Scientist: The target is a peptidase A1 domain-containing protein from Opisthorchiidae.

Target sequence: MIFLHYSHLECTILIKFHILLSYSPPVAEASAVSDKFENGEVTFGAVPAKYGNKDFTYVPLFMQCQWMIYFMKIQYGSQIIGERLPADVDTGSGLTFGPRDAVRKIFIQLPGSSALSGRVHVDCEQLHTYPDLVITLQNKEFRIPTKNLVIYEMYKKKRRCLFGIRYYVDDPETRWCLGLTVLRNFLTVFNKTQNSIAFSEAVC

Starting minibinder: MSAIIFVEQKDIDRERVRRLFRRFLNAEYISSDTVRLRLGDDEEVTIEIDGDTLRIIFKNASPSSQAVLNLVVEAL

Predicted structure:
């Protein structure tokens, strides 16, 4: 049986917990970007009882030895930007990444934004005007407003907002990777025993 | 903004984690089951054993905090 060979001794699923690294643009603008990481919390063992009333959506792993799931749909506004595709769920990634063409469907819905090398900055004062990201896992839709997807930066003594989903210019076909800009909107349970990842909406 | 991550697993070896605590130089013991590690200006990691769970709390984390987390994960 495949689950019997999915043991910790022969196929170790490593959760690479990279504490949220601040996104580091080129050094020429170092005063605009902090090299400090954010706060975080990880609990090993059982999910604490105070979360026992949360409605978790359990998503089976797509592959052995990798925290990768199969999402049903990702939407931004009225645009479906991905359907029935694998995504890594990666607490070691500060940003979320997707294929160039999919991510560009988000970018065209951000009027007044500026783009450079697969990154987009938006006006922090206009966040309430942008659409929501909707991720469908199994039969559950999870809605994330754009204000919860940005990283605040300082650039030339003015605050600006880095959009938390990007693509790699040199790898435009890269697989979806749900990083901390998305994951910070969830309670996320990495379930080694049942080979699944469970998601619930975060409070606050 | 902070992510809250749970790793559901059974049989956390609490004594192995307590042995790891003794290897951290300059650890501040809050109790026999809770240590605080100060890693730099405003950077700290708190590791708490609570029953059958192990909780790790990061404040202003850097690669130093990542190294602590990696050591804890290896002890599990």
């Amino acid at each position: 049986m495949i689950f019997l060979h999915y043991s910790h001794l022969e196929c170790t699923i490593l959760i690479k917990f990279h504490i949220l690294l601040s996104y580091s643009p080129p050094v020429a603008e170092a005063s605009a970007v902090s090299d400090k990481f954010e706060n975080g919390e990880v609990t090993f063992g059982a999910v604490p009882a105070k979360y026992g009333n949360k409605d978790f959506t359990y998503v089976p792993l797509f592959m052995q030895c990798q925290w990768m799931i199969y999402f049903m749909k990702i939407q931004y506004g009225s645009q479906i930007i991905g359907e029935r595709l694998p995504a890594d769920v990666d607490t070691g990634s500060g940003l979320t990444f997707g294929p160039r063409d999919a991510v560009r469907k988000i970018f065209i819905q951000l009027p007044g934004s500026s783009a450079l090398s697969g990154r987009v900055h938006v006006d922090c004062e206009q966040l309430h005007t942008y659409p929501d990201l909707v991720i469908t896992l199994q039969n559950k839709e999870f809605r994330i407003p754009t204000k919860n997807l940005v990283i605040y930066e300082m650039y030339k003594k003015k605050r600006r907002c880095l959009f938390g989903i990007r693509y790699y210019v040199d790898d435009p076909e890269t697989r979806w990777c749900l990083g901390l800009t998305v994951l910070r909107n969830f309670l996320t349970v990495f379930n080694k025993t049942q080979n699944s990842i469970a998601f619930s909406e975060a409070v606050c | 903004m902070s992510a809250i991550i749970f790793v559901e697993q059974k049989d956390i070896d609490r004594e192995r984690v307590r042995r790891l605590f003794r290897r951290f130089l300059n650890a501040e013991y809050i109790s026999s089951d809770t240590v605080r590690l100060r890693l730099g200006d405003d950077e700290e990691v708190t590791i708490e054993i609570d029953g059958d769970t192990l909780r790790i709390i990061f404040k202003n984390a850097s690669p130093s905090s990542q190294a602590v987390l990696n050591l804890v994960v290896e002890a599990l």

Colleague: All structures and binding outcomes here are computed predictions, not measurements.

Scientist: How does the first trial, L54N+N60Y, fare against the starting design?

Colleague: It is predicted to fare worse. Binder Leu54 lies against target Phe44 and shares a backbone hydrogen bond with it; polar Asn54 keeps neither contact. Binder Tyr60 bonds to target Gly40 instead of Asn39, and binder Arg55 loses its salt bridge to target Glu41. Uncovering Phe44 plausibly hurts, though either substitution could be responsible.

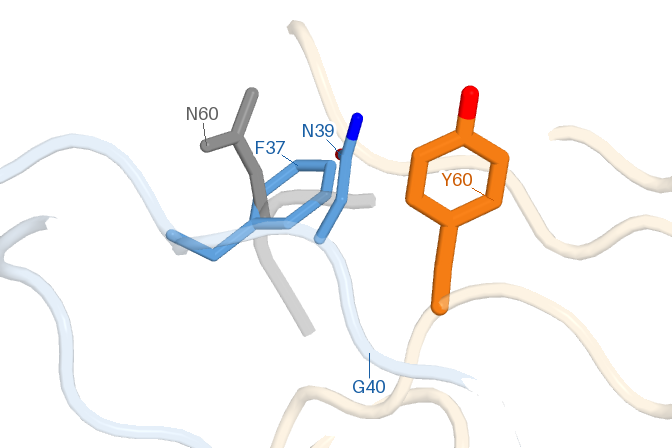
N60Y near target Phe37, Asn39 and Gly40, with the old binder laid onto the new pose, the old side chain gray, the new orange and target residues blue. Here and below, any dashes link polar atoms that lie close in one sampled model; the description keeps to bonds found in a majority of the models.

Scientist: How should F6H+F58K rank against the running best?

Colleague: Far below it, by prediction. Binder Phe6 sits among target Val47, Pro48, Tyr51, Leu187 and Val189, while binder Phe58 rests on target Ile19 and Gly40. The variant cannot be placed reliably, so its contacts are unknown. Polar or charged groups probably suit these largely hydrophobic surfaces poorly.

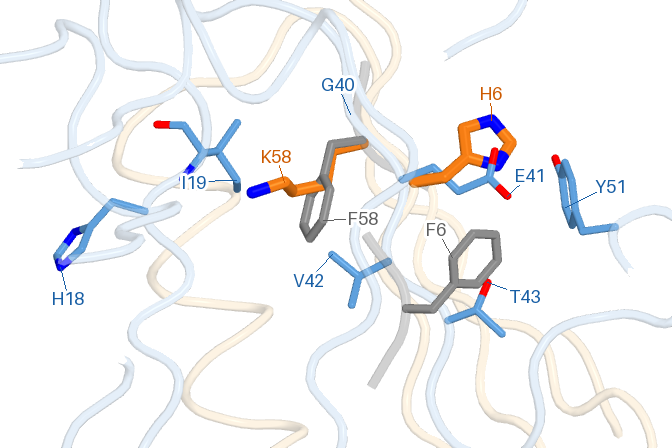
F6H+F58K laid onto the earlier pose, near target Ile19, Gly40, Thr43 and Tyr51.

Scientist: What would you expect I12V+S62T to do to binding strength?

Colleague: Probably nothing, according to the predictions. The binder's shorter Val12 lets go of target Gly45 but still reaches Phe44, and binder Thr62 meets target Phe37 as serine does. Both aromatic contacts survive, which may explain the tolerance.

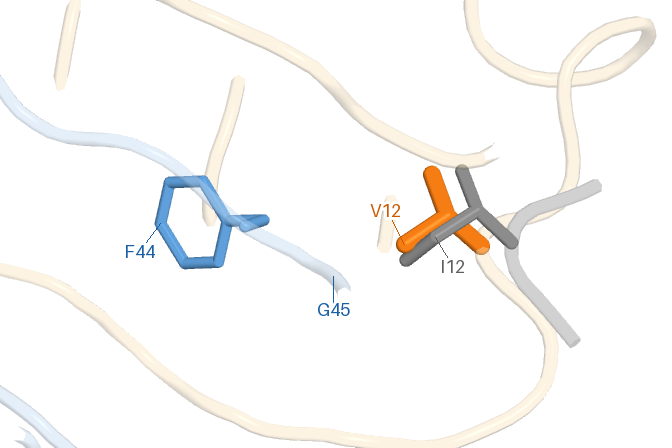
I12V beside target Phe44 and Gly45.

Scientist: Is F6W+D52N an improvement or a regression?

Colleague: Neither; it is modelled on par with the running best. The pose changes, however. Binder Trp6 leaves the target's Val47 and Tyr51 patch for Ile15, Phe44, Thr91 and Phe190, where the larger ring may fit more easily. Binder residue 52 only grazes the target in either form.

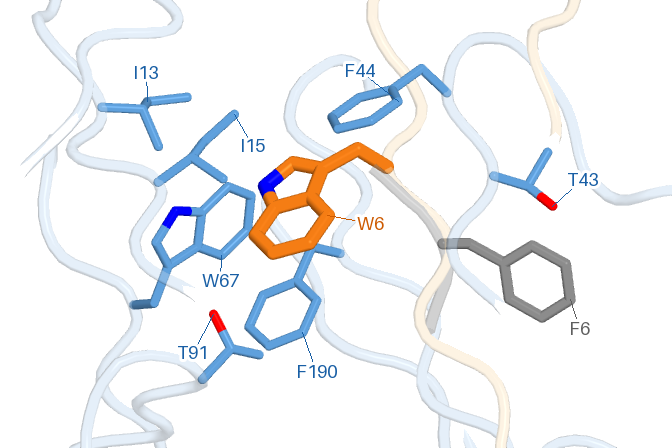
F6W near target Ile15, Phe44, Thr91 and Phe190, with the old binder laid onto the new pose.

Scientist: How does T53V+I57L+K59S fare?

Colleague: Worse than the running best, in the predictions. Binder residues 53 and 59 remain at the fringe of the interface, while Leu57 makes firmer contact with target Glu41 than isoleucine does. These small differences don't explain the decline.

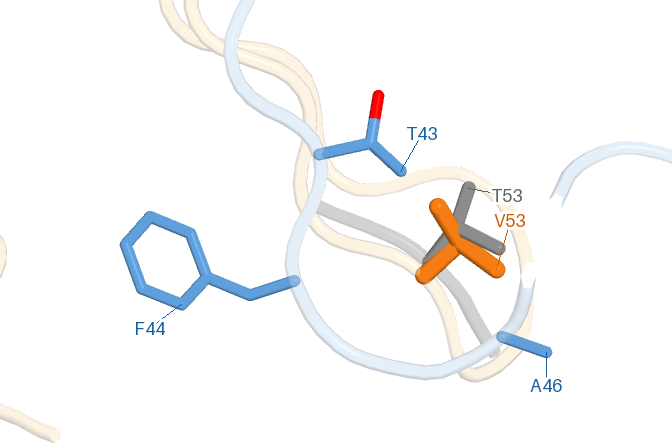
T53V beside target Thr43, Phe44 and Ala46.

Scientist: Where does S2T+K59L+P63D rank?

Colleague: Level with the running best in predicted binding. Binder Ser2 hydrogen-bonds to the backbone of target Asn39, whereas Thr2 leans on Gly40. Binder residue 59 stays marginal and residue 63 has no lasting contact, so their chemistry may matter little.

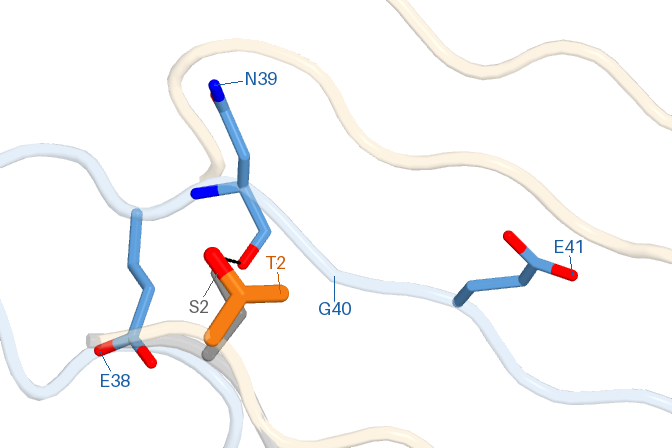
S2T near target Glu38, Asn39, Gly40 and Glu41.

Scientist: What might F6I+A61T+Q66R do to binding strength?

Colleague: Little change is expected. Binder Ile6 retains most of phenylalanine's contacts, suggesting that this patch doesn't require an aromatic ring. Binder Thr61 trades contact with target Ile19 for a backbone bond to Glu38. Binder Arg66 hydrogen-bonds to target His18, replacing glutamine's bonds to the Phe17 and Ile19 backbone.

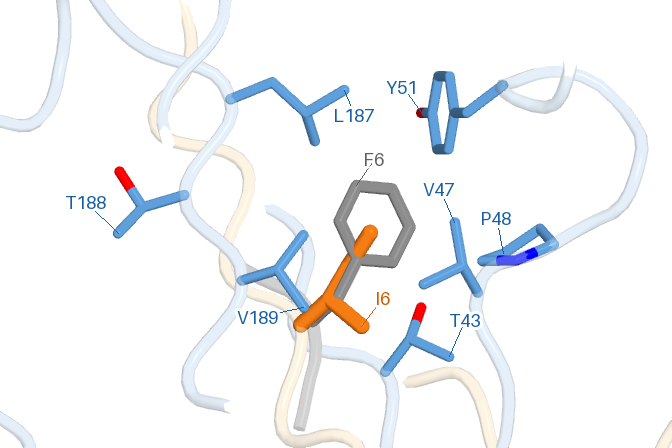
F6I among target Val47, Pro48, Tyr51, Leu187 and Val189.

Scientist: Would S2L+A3R+T53S be an improvement or a regression?

Colleague: A large predicted improvement, and it becomes the running best. Where serine touches target Asn39, binder Leu2 pairs with the Asn39 and Glu41 backbone and nestles against Leu180, Leu183 and Arg184. Binder residue 3, now arginine, leaves target Glu41 and Arg184 to lie on Leu187 and pair with Thr188. Binder residue 53, previously marginal, hydrogen-bonds as serine to the backbone of target Ala46.

The binder's first strand has slipped by one residue: Ile4 takes over from Ile5, and Ile5 occupies Phe6's former patch. Leucine may anchor this register by burying hydrophobic surface, but the trial doesn't isolate any one substitution.

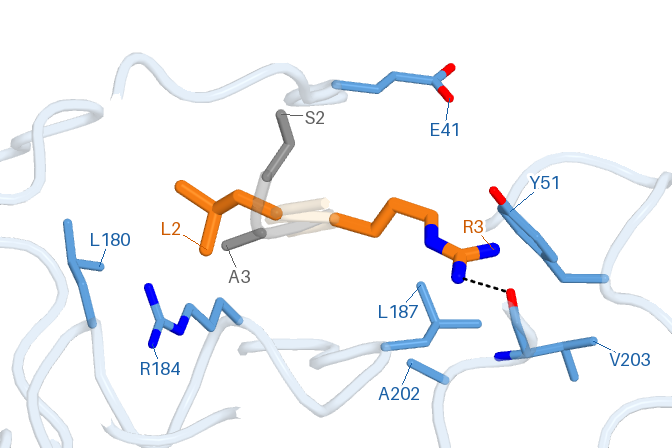
S2L+A3R near target Glu41, Leu180, Arg184, Leu187 and Val203.

Scientist: How does I5V+Q66L fare against that design?

Colleague: About equally, as modelled. Binder Val5 keeps isoleucine's backbone bonds and its contacts with target Thr43, Val47 and Val189, but no longer reaches Pro48, Tyr51 or Leu187. Binder Leu66 replaces glutamine's hydrogen bonds with nonpolar contacts to target Ile2, Phe17 and Ile19. The changes could be individually mild or could offset each other.

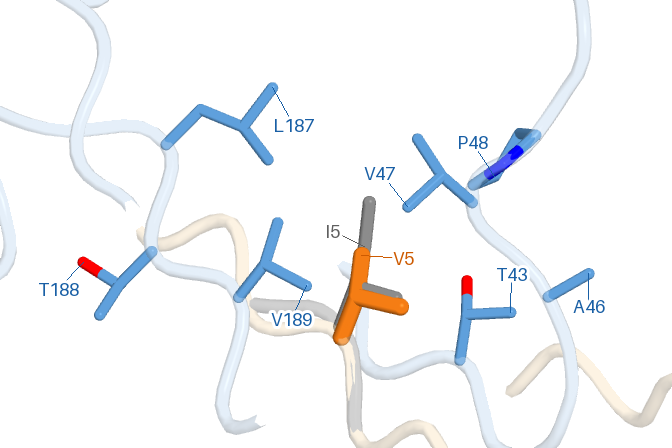
I5V near target Thr43, Val47, Pro48, Leu187 and Val189.

Scientist: How should R3P+I5W+S62N be ranked?

Colleague: Far below the running best, by prediction. Binder Pro3 loses arginine's backbone bond to target Thr188, and binder Trp5 moves from the target's Val47 patch to Phe17, Val42, Thr91 and Leu180. In this altered pose, binder Leu2 leaves target Leu180 and Leu183, and binder residue 62 leaves target Phe37. Proline's missing amide hydrogen and tryptophan's bulk may both upset the register.

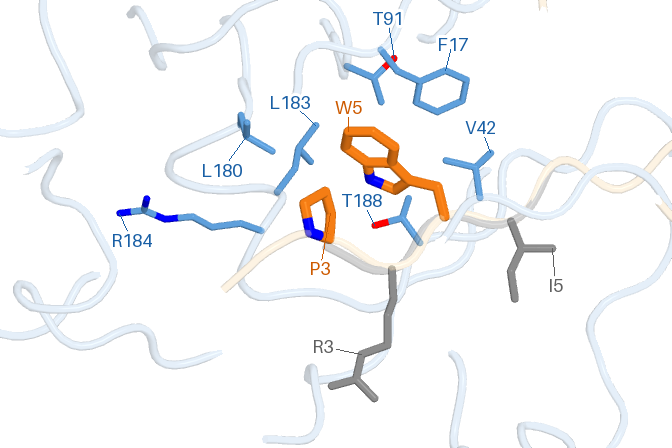
R3P+I5W near target Phe17, Val42, Thr91, Leu180 and Arg184.

Scientist: What would you expect N60Q+A61V to do to binding?

Colleague: The predictions say it probably weakens it. Binder Gln60 touches target Phe37 but lacks asparagine's backbone bond to Asn39. Binder Val61 stays paired with target Glu38 while exchanging alanine's Ile19 contact for Leu21 and Ser22. Binder Phe58 also loses target Ile19, so the larger side chains may unsettle this loop.

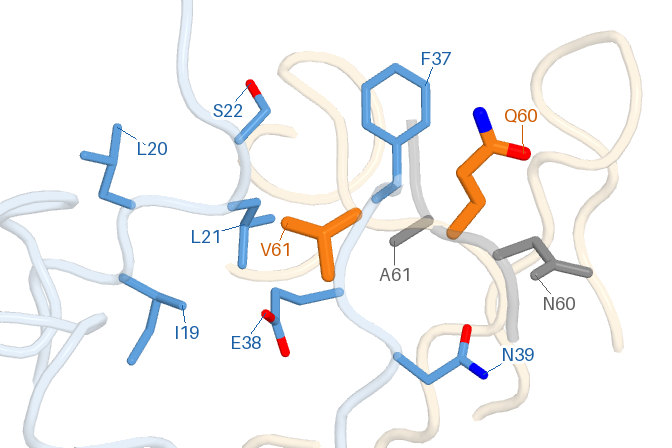
N60Q+A61V near target Ile19, Leu21, Ser22, Phe37 and Asn39.

Scientist: Is L2I+E8Q an improvement or a regression?

Colleague: Neither; computed binding is on par. Binder Ile2 preserves leucine's backbone pairing and its contacts with target Leu180 and Arg184, swapping Leu183 for Phe17 and Ile19. Either aliphatic side chain seems acceptable. Binder residue 8, formerly peripheral, gains a backbone bond to target Gly45 without evident benefit.

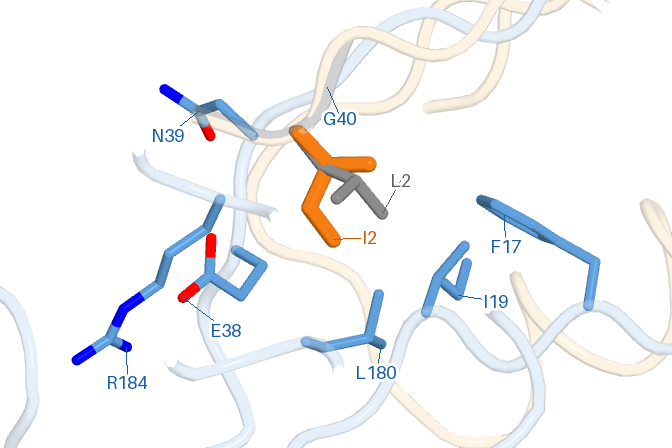
L2I near target Phe17, Ile19, Leu180 and Arg184.

Scientist: How does I5D+L69Y fare?

Colleague: It is predicted to fare worse. Binder Asp5 abandons isoleucine's hydrophobic patch and hydrogen-bonds to the backbone of target Glu41. The binder shifts, and its Leu2 loses target Leu180 and Leu183. Binder Tyr69 keeps leucine's contact with target Phe17 and adds Val42, Phe44 and a bond to Ile15. The cost of burying a charge at position 5 is a likely cause, though the two effects aren't separated.

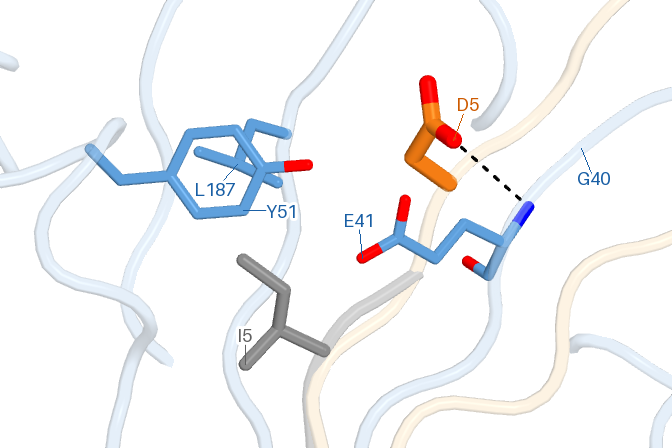
I5D near target Gly40, Glu41, Tyr51 and Leu187, with the old binder laid onto the new pose.

Scientist: Where does Q9D+L76M rank?

Colleague: Above the running best in predicted binding, so both substitutions carry forward. Binder residue 9 touches target Thr193 before and after, and binder residue 76 stays against target Phe44. Flexible methionine might fit the ring better, but the unchanged partners don't explain the gain or show which substitution supplies it.

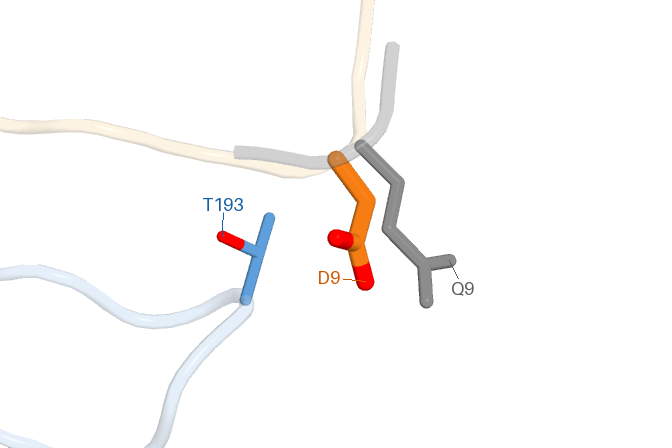
Q9D beside target Thr193.

Scientist: What should E8G+K59T do to binding strength?

Colleague: Probably nothing, as modelled. Both binder positions only brush the target, before and after. Binder Arg3 loses a hydrogen bond to target Val203, and binder Asp9 loses target Thr193, suggesting that neither contact is essential.

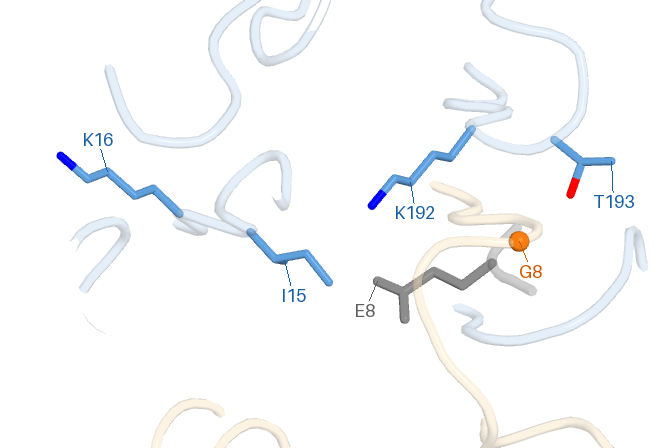
E8G near target Ile15, Lys16, Lys192 and Thr193.

Scientist: Is S32E+I56V an improvement or a regression?

Colleague: Neither; it is predicted to perform on par. Binder residue 32 has no stable target contact in either form. Binder Val56 loses isoleucine's contact with target Phe44 but keeps the backbone bond to Val42. Binder Leu69 now reaches that ring, perhaps compensating.

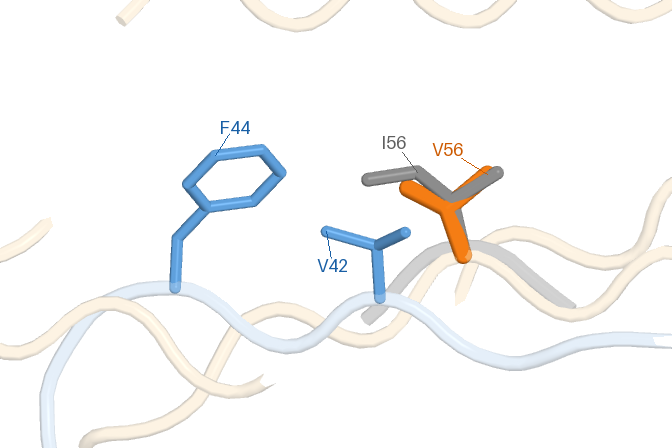
I56V beside target Val42 and Phe44.

Scientist: Which design is best overall?

Colleague: The one carrying S2L+A3R+Q9D+T53S+L76M, which has a confidently modelled interface and is predicted to bind far better than the start.

Its sequence is: MLRIIFVEDKDIDRERVRRLFRRFLNAEYISSDTVRLRLGDDEEVTIEIDGDSLRIIFKNASPSSQAVLNLVVEAM

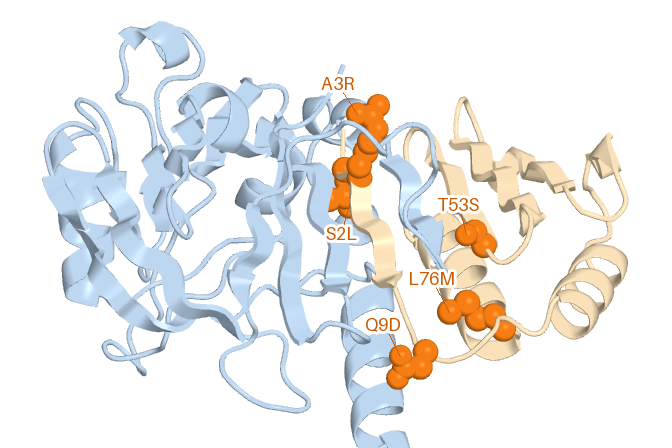
The whole final complex, with the target pale blue, the binder pale orange and side chains that differ from the start as orange spheres.

Scientist: What does this target want from a binder?

Colleague: The predictions favor backbone pairing supported by hydrophobic side chains. Binder residues 2 to 7 form a strand that bonds alternately to two target segments, Asn39 to Gly45 and Thr188 to Lys192. Binder Leu54, Ile56 and Phe58 add another strand, paired with target Phe44, Val42 and Gly40.

On the binder, position 2 suits leucine or isoleucine, facing target Leu180 and Arg184. Position 5 suits a medium aliphatic side chain for the target's Val47 and Val189 patch, with isoleucine covering more than valine. Binder Ile4 and Phe6 supply nonpolar contacts around target Phe190, while binder Ile56, Val73 and Met76 cover target Phe44. The favored design also places binder Arg3 along target Leu187, binder Ser53 at the backbone of target Ala46, and binder Arg55 in a salt bridge with target Glu41, although their separate contributions are unknown. Binder positions 8, 32 and 63 appear tolerant.

The cautions all come from combined substitutions. The predictions disfavor polar or charged replacements at the binder's hydrophobic positions 5, 6, 54 and 58, proline together with added bulk in its first strand, and larger side chains at positions 60 and 61.